The target is the DUF3144 domain-containing protein from Sessilibacter corallicola.

Target sequence: MSETDNHEDKIWNLIDQFVDMANSSCEDGLSPGDVHQALMYASARWGAFIVAANSETRDEFREDIKDSQKFFLDQFREYLKDNFNEYDENFKIYRREED

Starting nanobody, numbered sequentially rather than by an antibody scheme: QVQLQESGGGLVQSGGSLRLSCAASRNLVIFFYMGWYRQAPGNQRELVASISFPNRIKYVDSVKGRFTISRDIAENTVYLQMNSLNPEDTAVYYCKGETGWGDSTEEYWGKGTQVTVSS

The predicted pose of the binder on its target:
């Protein structure tokens, strides 16, 4: 077993697994939009979970809601920018519209 | 691979100001904690300021009112604005980032940037 795996590689591997699942779901009859909705909701549920898991009291959880939501939204905005830029730069390849 | 790189250090006269930057390489790693630490020769590394999820900021007493920590998510950068510097602030300043929750936190350190305050 390689001892050189790192945290970021583990995250990338997990991202790949989610995208594979998304592709399989589309093959099973869900639209890409349906799958995107599911991924967004799952991510939001997980985000709420990790904030709650790190709160000692309900009041601490409530106090953190606004800042936590802002943090996650800001981070997701950056992910959207990165991915839209990639598709913009590589549009022909992703669409396979030209030779 | 996540890397942290400090910049903005240098030589400044007492009473002056410096702004340190800690840039994280573009990546998917979320830092739930970012902190500035400093180490003067012969001393242990000490916390100066930190910002932790979702937006909790702490300062060591000796820098309160003089230093300000801030974060820019779009630039993947944490800043330390240092005002009213005095010779006791002379040290190598290190940036630290932590990714996990509780006991499973992974730590990342920058290589440090020298700050020297002349009297």
């Amino acid at each position: 077993m390689s001892e050189t795996d790192n945290h970021e590689d583990k995250i990338w591997n997990l991202i790949d697994q989610f995208v594979d699942m998304a592709n399989s779901s589309c093959e099973d009859g869900l639209s890409p939009g349906d799958v995107h909705q599911a991924l967004m909701y799952a991510s939001a549920r997980w985000g709420a979970f990790i904030v709650a898991a790190n709160s000692e009291t309900r009041d601490e959880f409530r106090e953190d809601i606004k800042d936590s939501q802002k943090f996650f939204l800001d981070q997701f905005r950056e992910y959207l920018k990165d991915n839209f830029n990639e598709y913009d730069e590589n549009f022909k390849i992703y669409r396979r519209e030209e030779d | 691979q996540v890397q942290l790189q400090e910049s903005g250090g240098g030589l400044v006269q007492s009473g002056g100001s410096l702004r340190l930057s800690c840039a994280a390489s573009r990546n998917l790693v979320i830092f739930f904690y970012m902190g500035w630490y400093r180490q003067a020769p012969g001393n242990q590394r000490e916390l100066v300021a930190s910002i932790s999820f979702p937006n909790r900021i702490k300062y060591v007493d000796s820098v309160k009112g003089r230093f300000t920590i801030s974060r820019d998510i779009a630039e993947n950068t944490v800043y330390l604005q240092m005002n009213s510097l005095n010779p006791e602030d002379t040290a190598v300043y290190y940036c630290k980032g932590e990714t996990g929750w509780g006991d499973s936190t992974e730590e990342y350190w920058g290589k440090g940037t020298q700050v020297t305050v002349s009297s």

Every structure and outcome described here is computed, and none has been measured.

What does Leu28Phe do to the starting design? The binder's Leu28, in CDR1, rests against the target's Ile11, Trp12, Ile15 and Tyr79, and its backbone hydrogen-bonds to Tyr79.

Prediction: The mutant ranks better and becomes the current lead. Phe28 keeps those contacts and also reaches the target's Glu8. The larger ring probably covers this hydrophobic patch more fully.

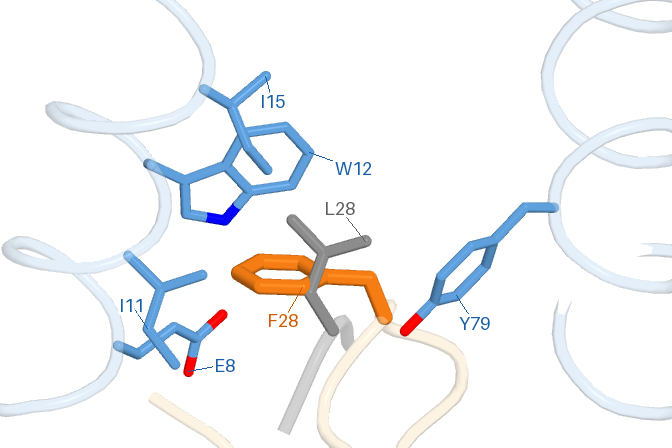
Leu28Phe beside the target's Ile11, Trp12, Ile15 and Tyr79, with the old side chain gray, the new one orange and target residues blue. The close-ups each come from a single predicted structure, whose polar contacts are dashed; only those that persist from model to model count as bonds in the text.

How does the lead respond to Phe28Trp with Pro54Lys? Phe28 occupies the patch just described, while the binder's Pro54, in CDR2, touches the target's Asp64, Asp67 and Ser68.

Prediction: This pair ranks far worse, with no reliable binding pose. Tryptophan may be too large, or lysine may fit poorly despite the nearby acids; the effects cannot be separated.

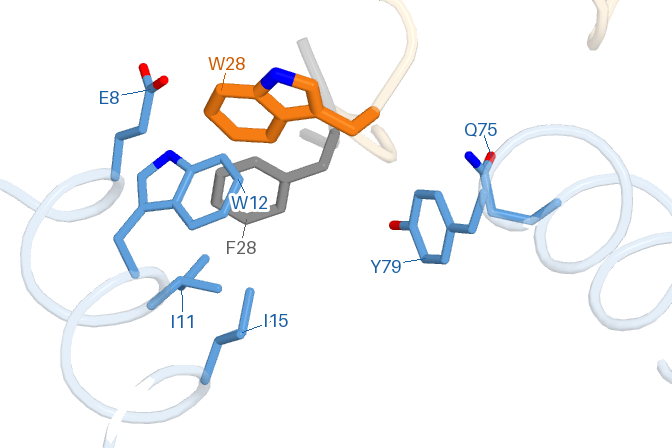
Phe28Trp laid onto the earlier design's pose, near the target's Ile11, Trp12 and Tyr79.

What about Pro54Leu alone? It replaces the compact ring lying against the target's Asp64, Asp67 and Ser68.

Prediction: It ranks far worse, and the model cannot place the binder with confidence. A bulkier, greasy side chain probably suits this polar surface badly.

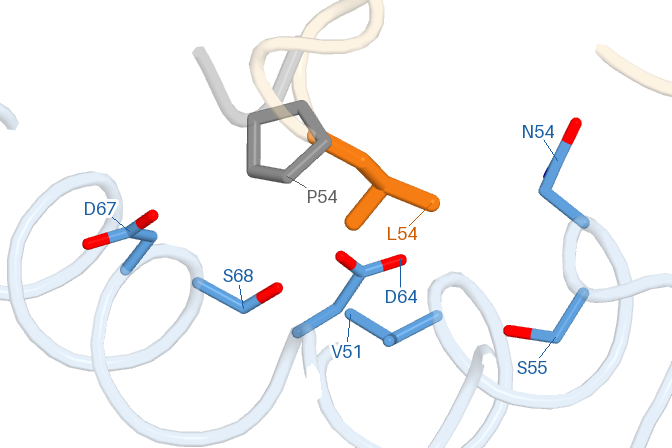
Pro54Leu near the target's Asp64, Asp67 and Ser68.

What follows from Ile30Ser and Phe53Ser together? Ile30 in CDR1 contacts the target's Phe71 and Gln75, and Phe53 in CDR2 lies against the target's Val51, Ser68, Phe71 and Phe72.

Prediction: The double mutant ranks far worse and has no dependable pose. Small polar serines likely leave the target's aromatic rings uncovered, though either mutation could be responsible.

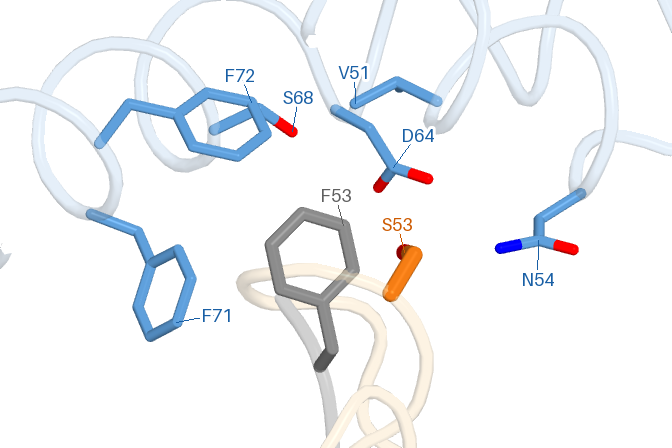
Phe53Ser with the target's Val51, Ser68, Phe71 and Phe72.

Where does Glu106Thr place the design? Glu106, in CDR3, touches the target's His7.

Prediction: The ranking is about the same, so the lead stays. Thr106 meets the target's Thr4 instead, and the binder's Arg56 gains a salt bridge to the target's Glu60. The negative charge at position 106 appears dispensable.

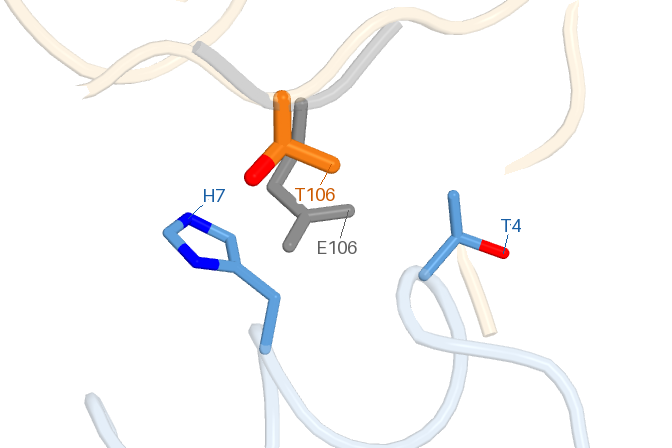
Glu106Thr beside the target's Thr4 and His7.

How do Phe28Tyr, Val29Arg and Asn55Lys fare as a set? Phe28 sits by the target's Ile11 and Trp12, Val29 touches its Glu8, and Asn55 in CDR2 touches its Asp67.

Prediction: Together they rank worse, and the pose is uncertain. Positive charges near acidic residues do not ensure a gain. Burying a hydroxyl at position 28 could be costly, but no mutant tests that alone.

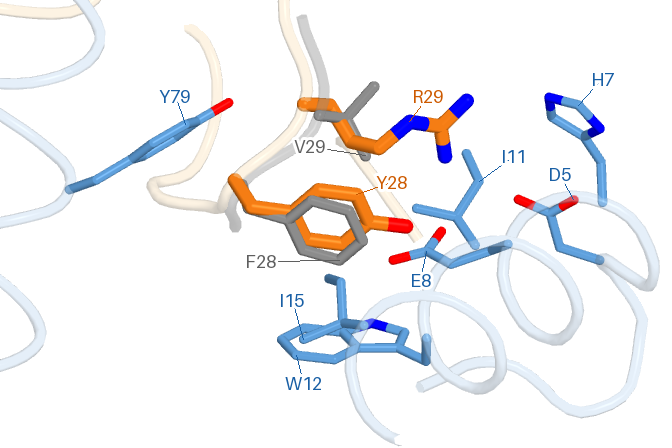
Phe28Tyr and Val29Arg near the target's Glu8, Ile11, Trp12 and Tyr79.

What is the effect of Gly100Ser? This CDR3 glycine only grazes the target's His7.

Prediction: The mutant ranks about level with the lead and is not kept. Serine makes similarly faint contact, suggesting that a small side chain here matters little.

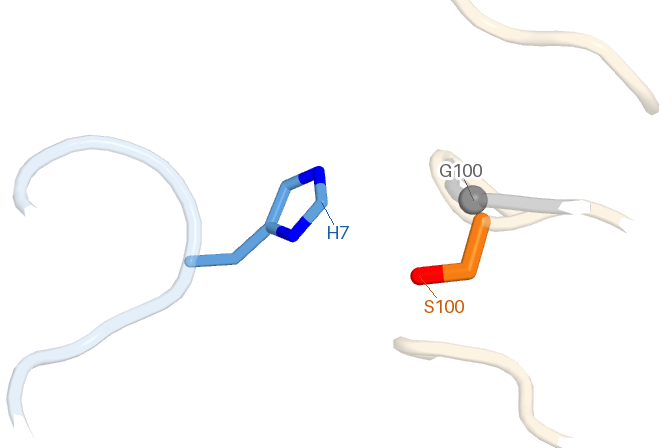
Gly100Ser next to the target's His7.

What happens with Asn55Ile? The binder's polar Asn55 lies against the target's Asp67.

Prediction: It ranks worse. Ile55 touches more of the target, namely Asp64, Asp67, Ser68 and Phe71, and its CDR2 neighbours gain contacts too. However, Phe28 loses its backbone bond to the target's Tyr79, and Ile30 leaves the target's Phe71 and Gln75. The binder seems to shift toward CDR2 at the expense of CDR1.

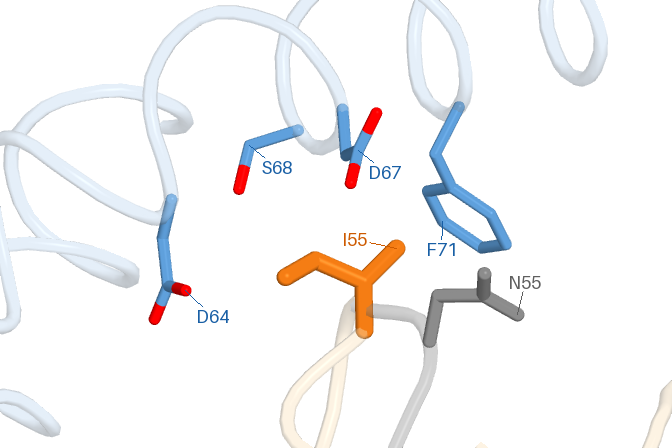
Asn55Ile among the target's Asp64, Asp67, Ser68 and Phe71.

How does Pro54Tyr compare with the lead? Here an aromatic ring replaces the proline beside the target's Asp64, Asp67 and Ser68.

Prediction: Tyrosine ranks far worse, without a trustworthy pose. Taken with the leucine result, this suggests limited room at position 54.

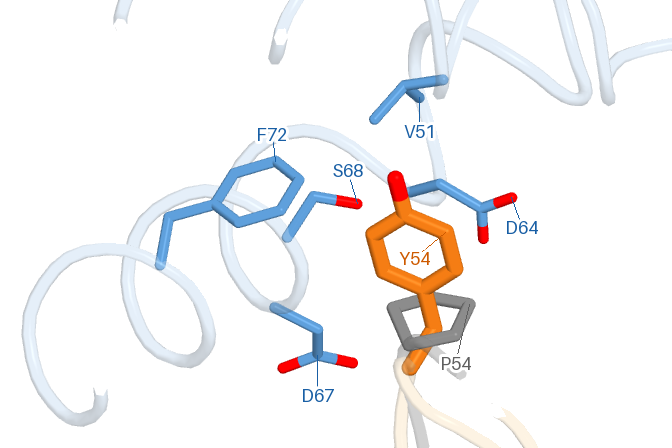
Pro54Tyr laid onto the earlier design's pose, near the target's Asp64, Asp67 and Ser68.

What comes of combining Phe53Val, Arg56His and Gly100Leu? Phe53 covers the target's Val51, Ser68, Phe71 and Phe72. Arg56, in CDR2, forms a salt bridge with the target's Asp64, and Gly100 brushes its His7.

Prediction: The combination ranks worse, and no pose is well supported. Losing the aromatic ring or the firm positive charge could explain this, as could the added bulk at position 100.

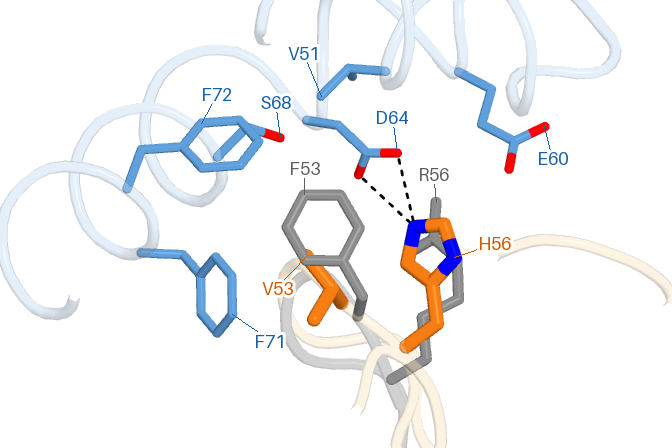
Phe53Val and Arg56His with the target's Val51, Asp64, Phe71 and Phe72.

What does Trp101Leu bring? Trp101, in CDR3, leans on the target's Ile50 and Asn54.

Prediction: Leucine ranks better, making this mutant the current lead. It touches the same target residues, so the contacts do not explain the gain. A smaller hydrophobic side chain may simply settle more easily.

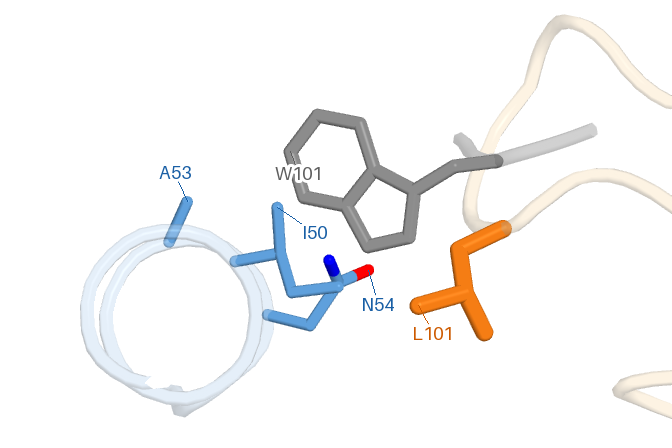
Trp101Leu beside the target's Ile50, Ala53 and Asn54.

How does Thr99Tyr turn out? In the current lead, Thr99 of CDR3 hydrogen-bonds to the target's His7.

Prediction: The result ranks far worse. Tyr99 still touches that histidine but makes no hydrogen bond, and Ile30 loses contact with the target's Tyr79. The large ring may displace neighbouring CDR1.

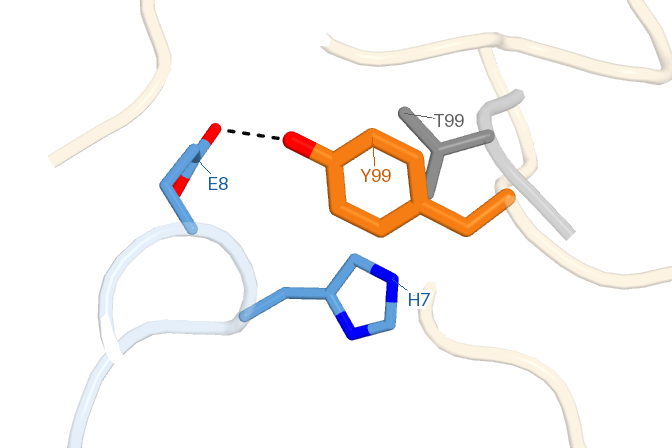
Thr99Tyr near the target's His7 and Glu8.

What do Val29Tyr and Pro54Thr do together? Val29 touches the target's Glu8, and Pro54 meets its Asp64, Asp67 and Ser68.

Prediction: This mutant ranks better and takes over as the current lead. Both positions keep their contacts and add hydrogen bonds, Tyr29 to the target's Glu8 and Thr54 to its Asp64. Elsewhere, Phe32 reaches the target's Phe72 and Arg56 adds a salt bridge to its Glu63, while Phe53, Asn55 and Arg71 lose contact with the target's Phe72, Asp67 and Phe71, respectively. Hydroxyls plausibly suit these acidic sites, and threonine is compact, but neither mutation can be credited alone.

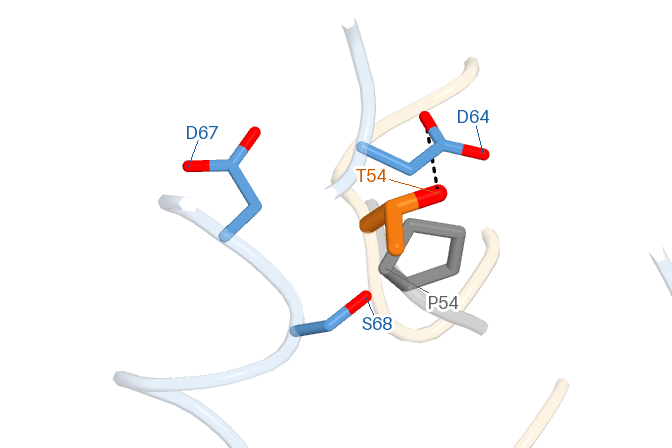
Pro54Thr with the target's Asp64, Asp67 and Ser68.

Where do Tyr29Leu, Ile30Ala and Thr54Leu leave the design? Tyr29 and Thr54 make the hydrogen bonds just described, and Ile30 nestles against the target's Phe71, Gln75 and Tyr79.

Prediction: The triple mutant ranks far worse, with no convincing pose. It removes both hydroxyls and trims a hydrophobic contact. Leucine at position 54 did badly alone earlier, making it a likely contributor.

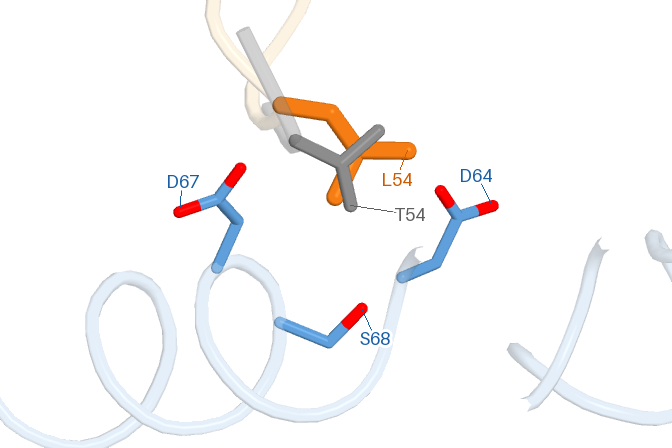
Thr54Leu beside the target's Asp64, Asp67 and Ser68.

What is the outcome of Arg56Tyr? Arg56 now forms salt bridges with the target's Glu63 and Asp64.

Prediction: The design ranks far worse, and its placement becomes unreliable. Neutral tyrosine cannot make salt bridges, so the charge pairing is probably important.

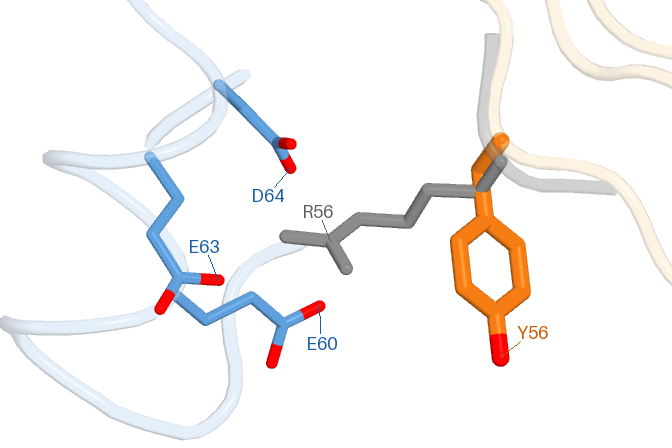
Arg56Tyr laid onto the earlier design's pose, near the target's Glu60, Glu63 and Asp64.

How does Leu101Gln fare? The binder's Leu101 contacts the target's Ile50 and Asn54.

Prediction: Glutamine ranks far worse and keeps only the Ile50 contact. In CDR2, Phe53 leaves the target's Ser68, while Thr54 loses its bond to the target's Asp64 and its contact with Asp67. A polar amide likely suits this spot poorly, with effects that spread to the next loop.

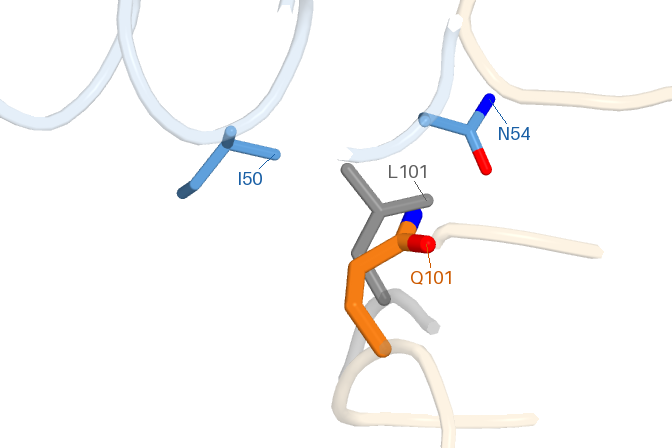
Leu101Gln with the target's Ile50 and Asn54.

What does Phe32Tyr change? Phe32, in CDR1, lies against the target's Phe71 and Phe72.

Prediction: The two designs rank about equally, and the lead is retained. Tyr32 preserves the aromatic contacts and also reaches the target's Ile50. Its hydroxyl appears tolerated without clear benefit.

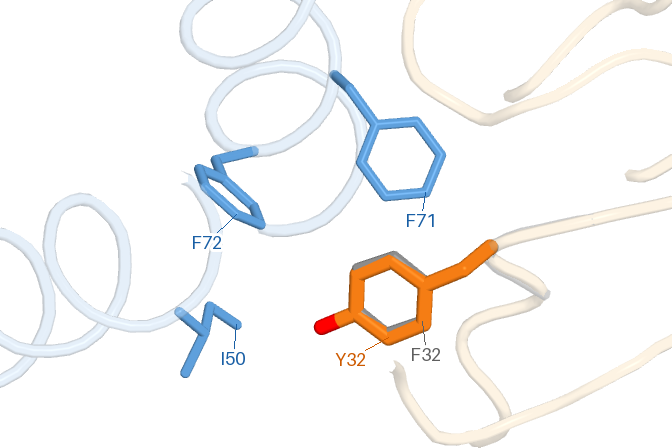
Phe32Tyr near the target's Ile50, Phe71 and Phe72.

What if Phe32Tyr comes with Glu106Tyr and Tyr108Leu? Phe32 meets the target's Phe71 and Phe72, Glu106 touches its His7, and Tyr108 in CDR3 has no consistent target contact.

Prediction: This mutant ranks better and becomes the current lead. Tyr32 and Tyr106 keep their predecessors' partners, and Leu108 makes no lasting contact. The binder's Val2 gains a backbone hydrogen bond to the target's Glu8, Asn27 meets its Tyr79, and Tyr29 meets its His7. The earlier hydrogen bonds from Tyr29 and Thr54 drop out. Since Phe32Tyr alone changed little, the CDR3 mutations probably contribute, perhaps through a ring against the target's His7, but neither was tested alone.

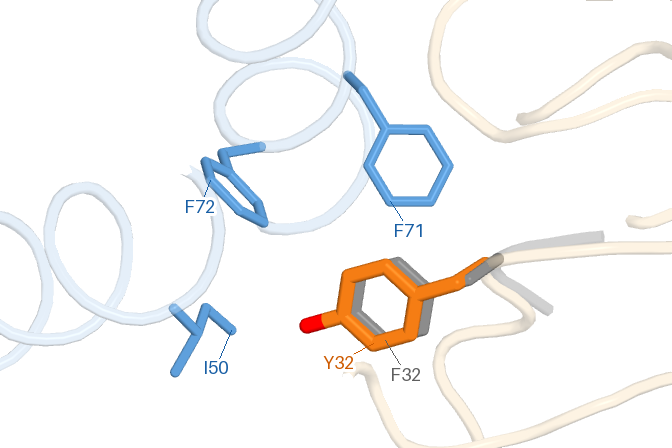
Phe32Tyr with the target's Ile50, Phe71 and Phe72.

That last mutant is the best overall. It carries Leu28Phe, Val29Tyr, Phe32Tyr, Pro54Thr, Trp101Leu, Glu106Tyr and Tyr108Leu, ranks far better than the start, and has a confidently predicted interface.

Final sequence: QVQLQESGGGLVQSGGSLRLSCAASRNFYIFYYMGWYRQAPGNQRELVASISFTNRIKYVDSVKGRFTISRDIAENTVYLQMNSLNPEDTAVYYCKGETGLGDSTYELWGKGTQVTVSS

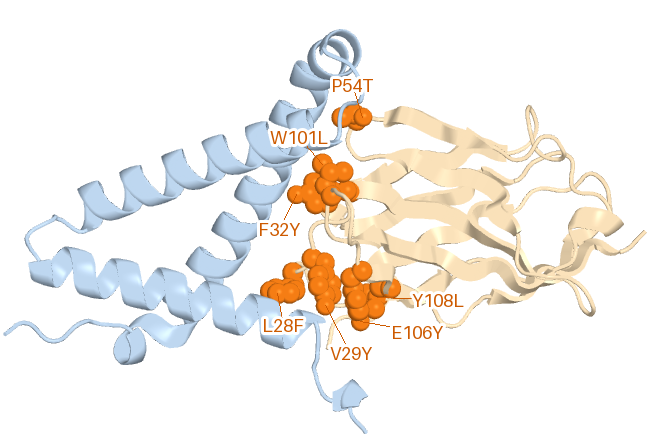
The whole final complex, with the target pale blue, the binder pale orange and side chains that differ from the start shown as orange spheres.

On this helical target, the predictions favor hydrophobic side chains of the right size, bordered by polar and charged ones. Phenylalanine at binder position 28 suits the target's Ile11 and Trp12, and leucine at 101 suits its Ile50, Val51 and Asn54. The binder's Ile30, Tyr32, Phe53 and framework Ile73 surround the target's Phe71, with either phenylalanine or tyrosine acceptable at 32.

Around that core, the predictions favor arginine at 56 for the target's Glu63 and Asp64, and a compact residue such as threonine or proline at 54. In the final model, Tyr29 hydrogen-bonds to the backbone of the target's Glu8, Arg26 pairs with its charge, Asn27 bonds to the target's Glu78 backbone and Asp82, and Tyr106 rests on its His7. The support for tyrosine at 29 and 106 comes only from combined mutants.

The predictions argue against leucine or tyrosine at 54, isoleucine at 55, tyrosine at 56 or 99, and glutamine at 101. Shrinking Ile30 or Phe53, or enlarging Phe28, also looks risky, although each was tried only alongside other mutations. Extra contacts in one loop are not favored when they cost another loop its hold.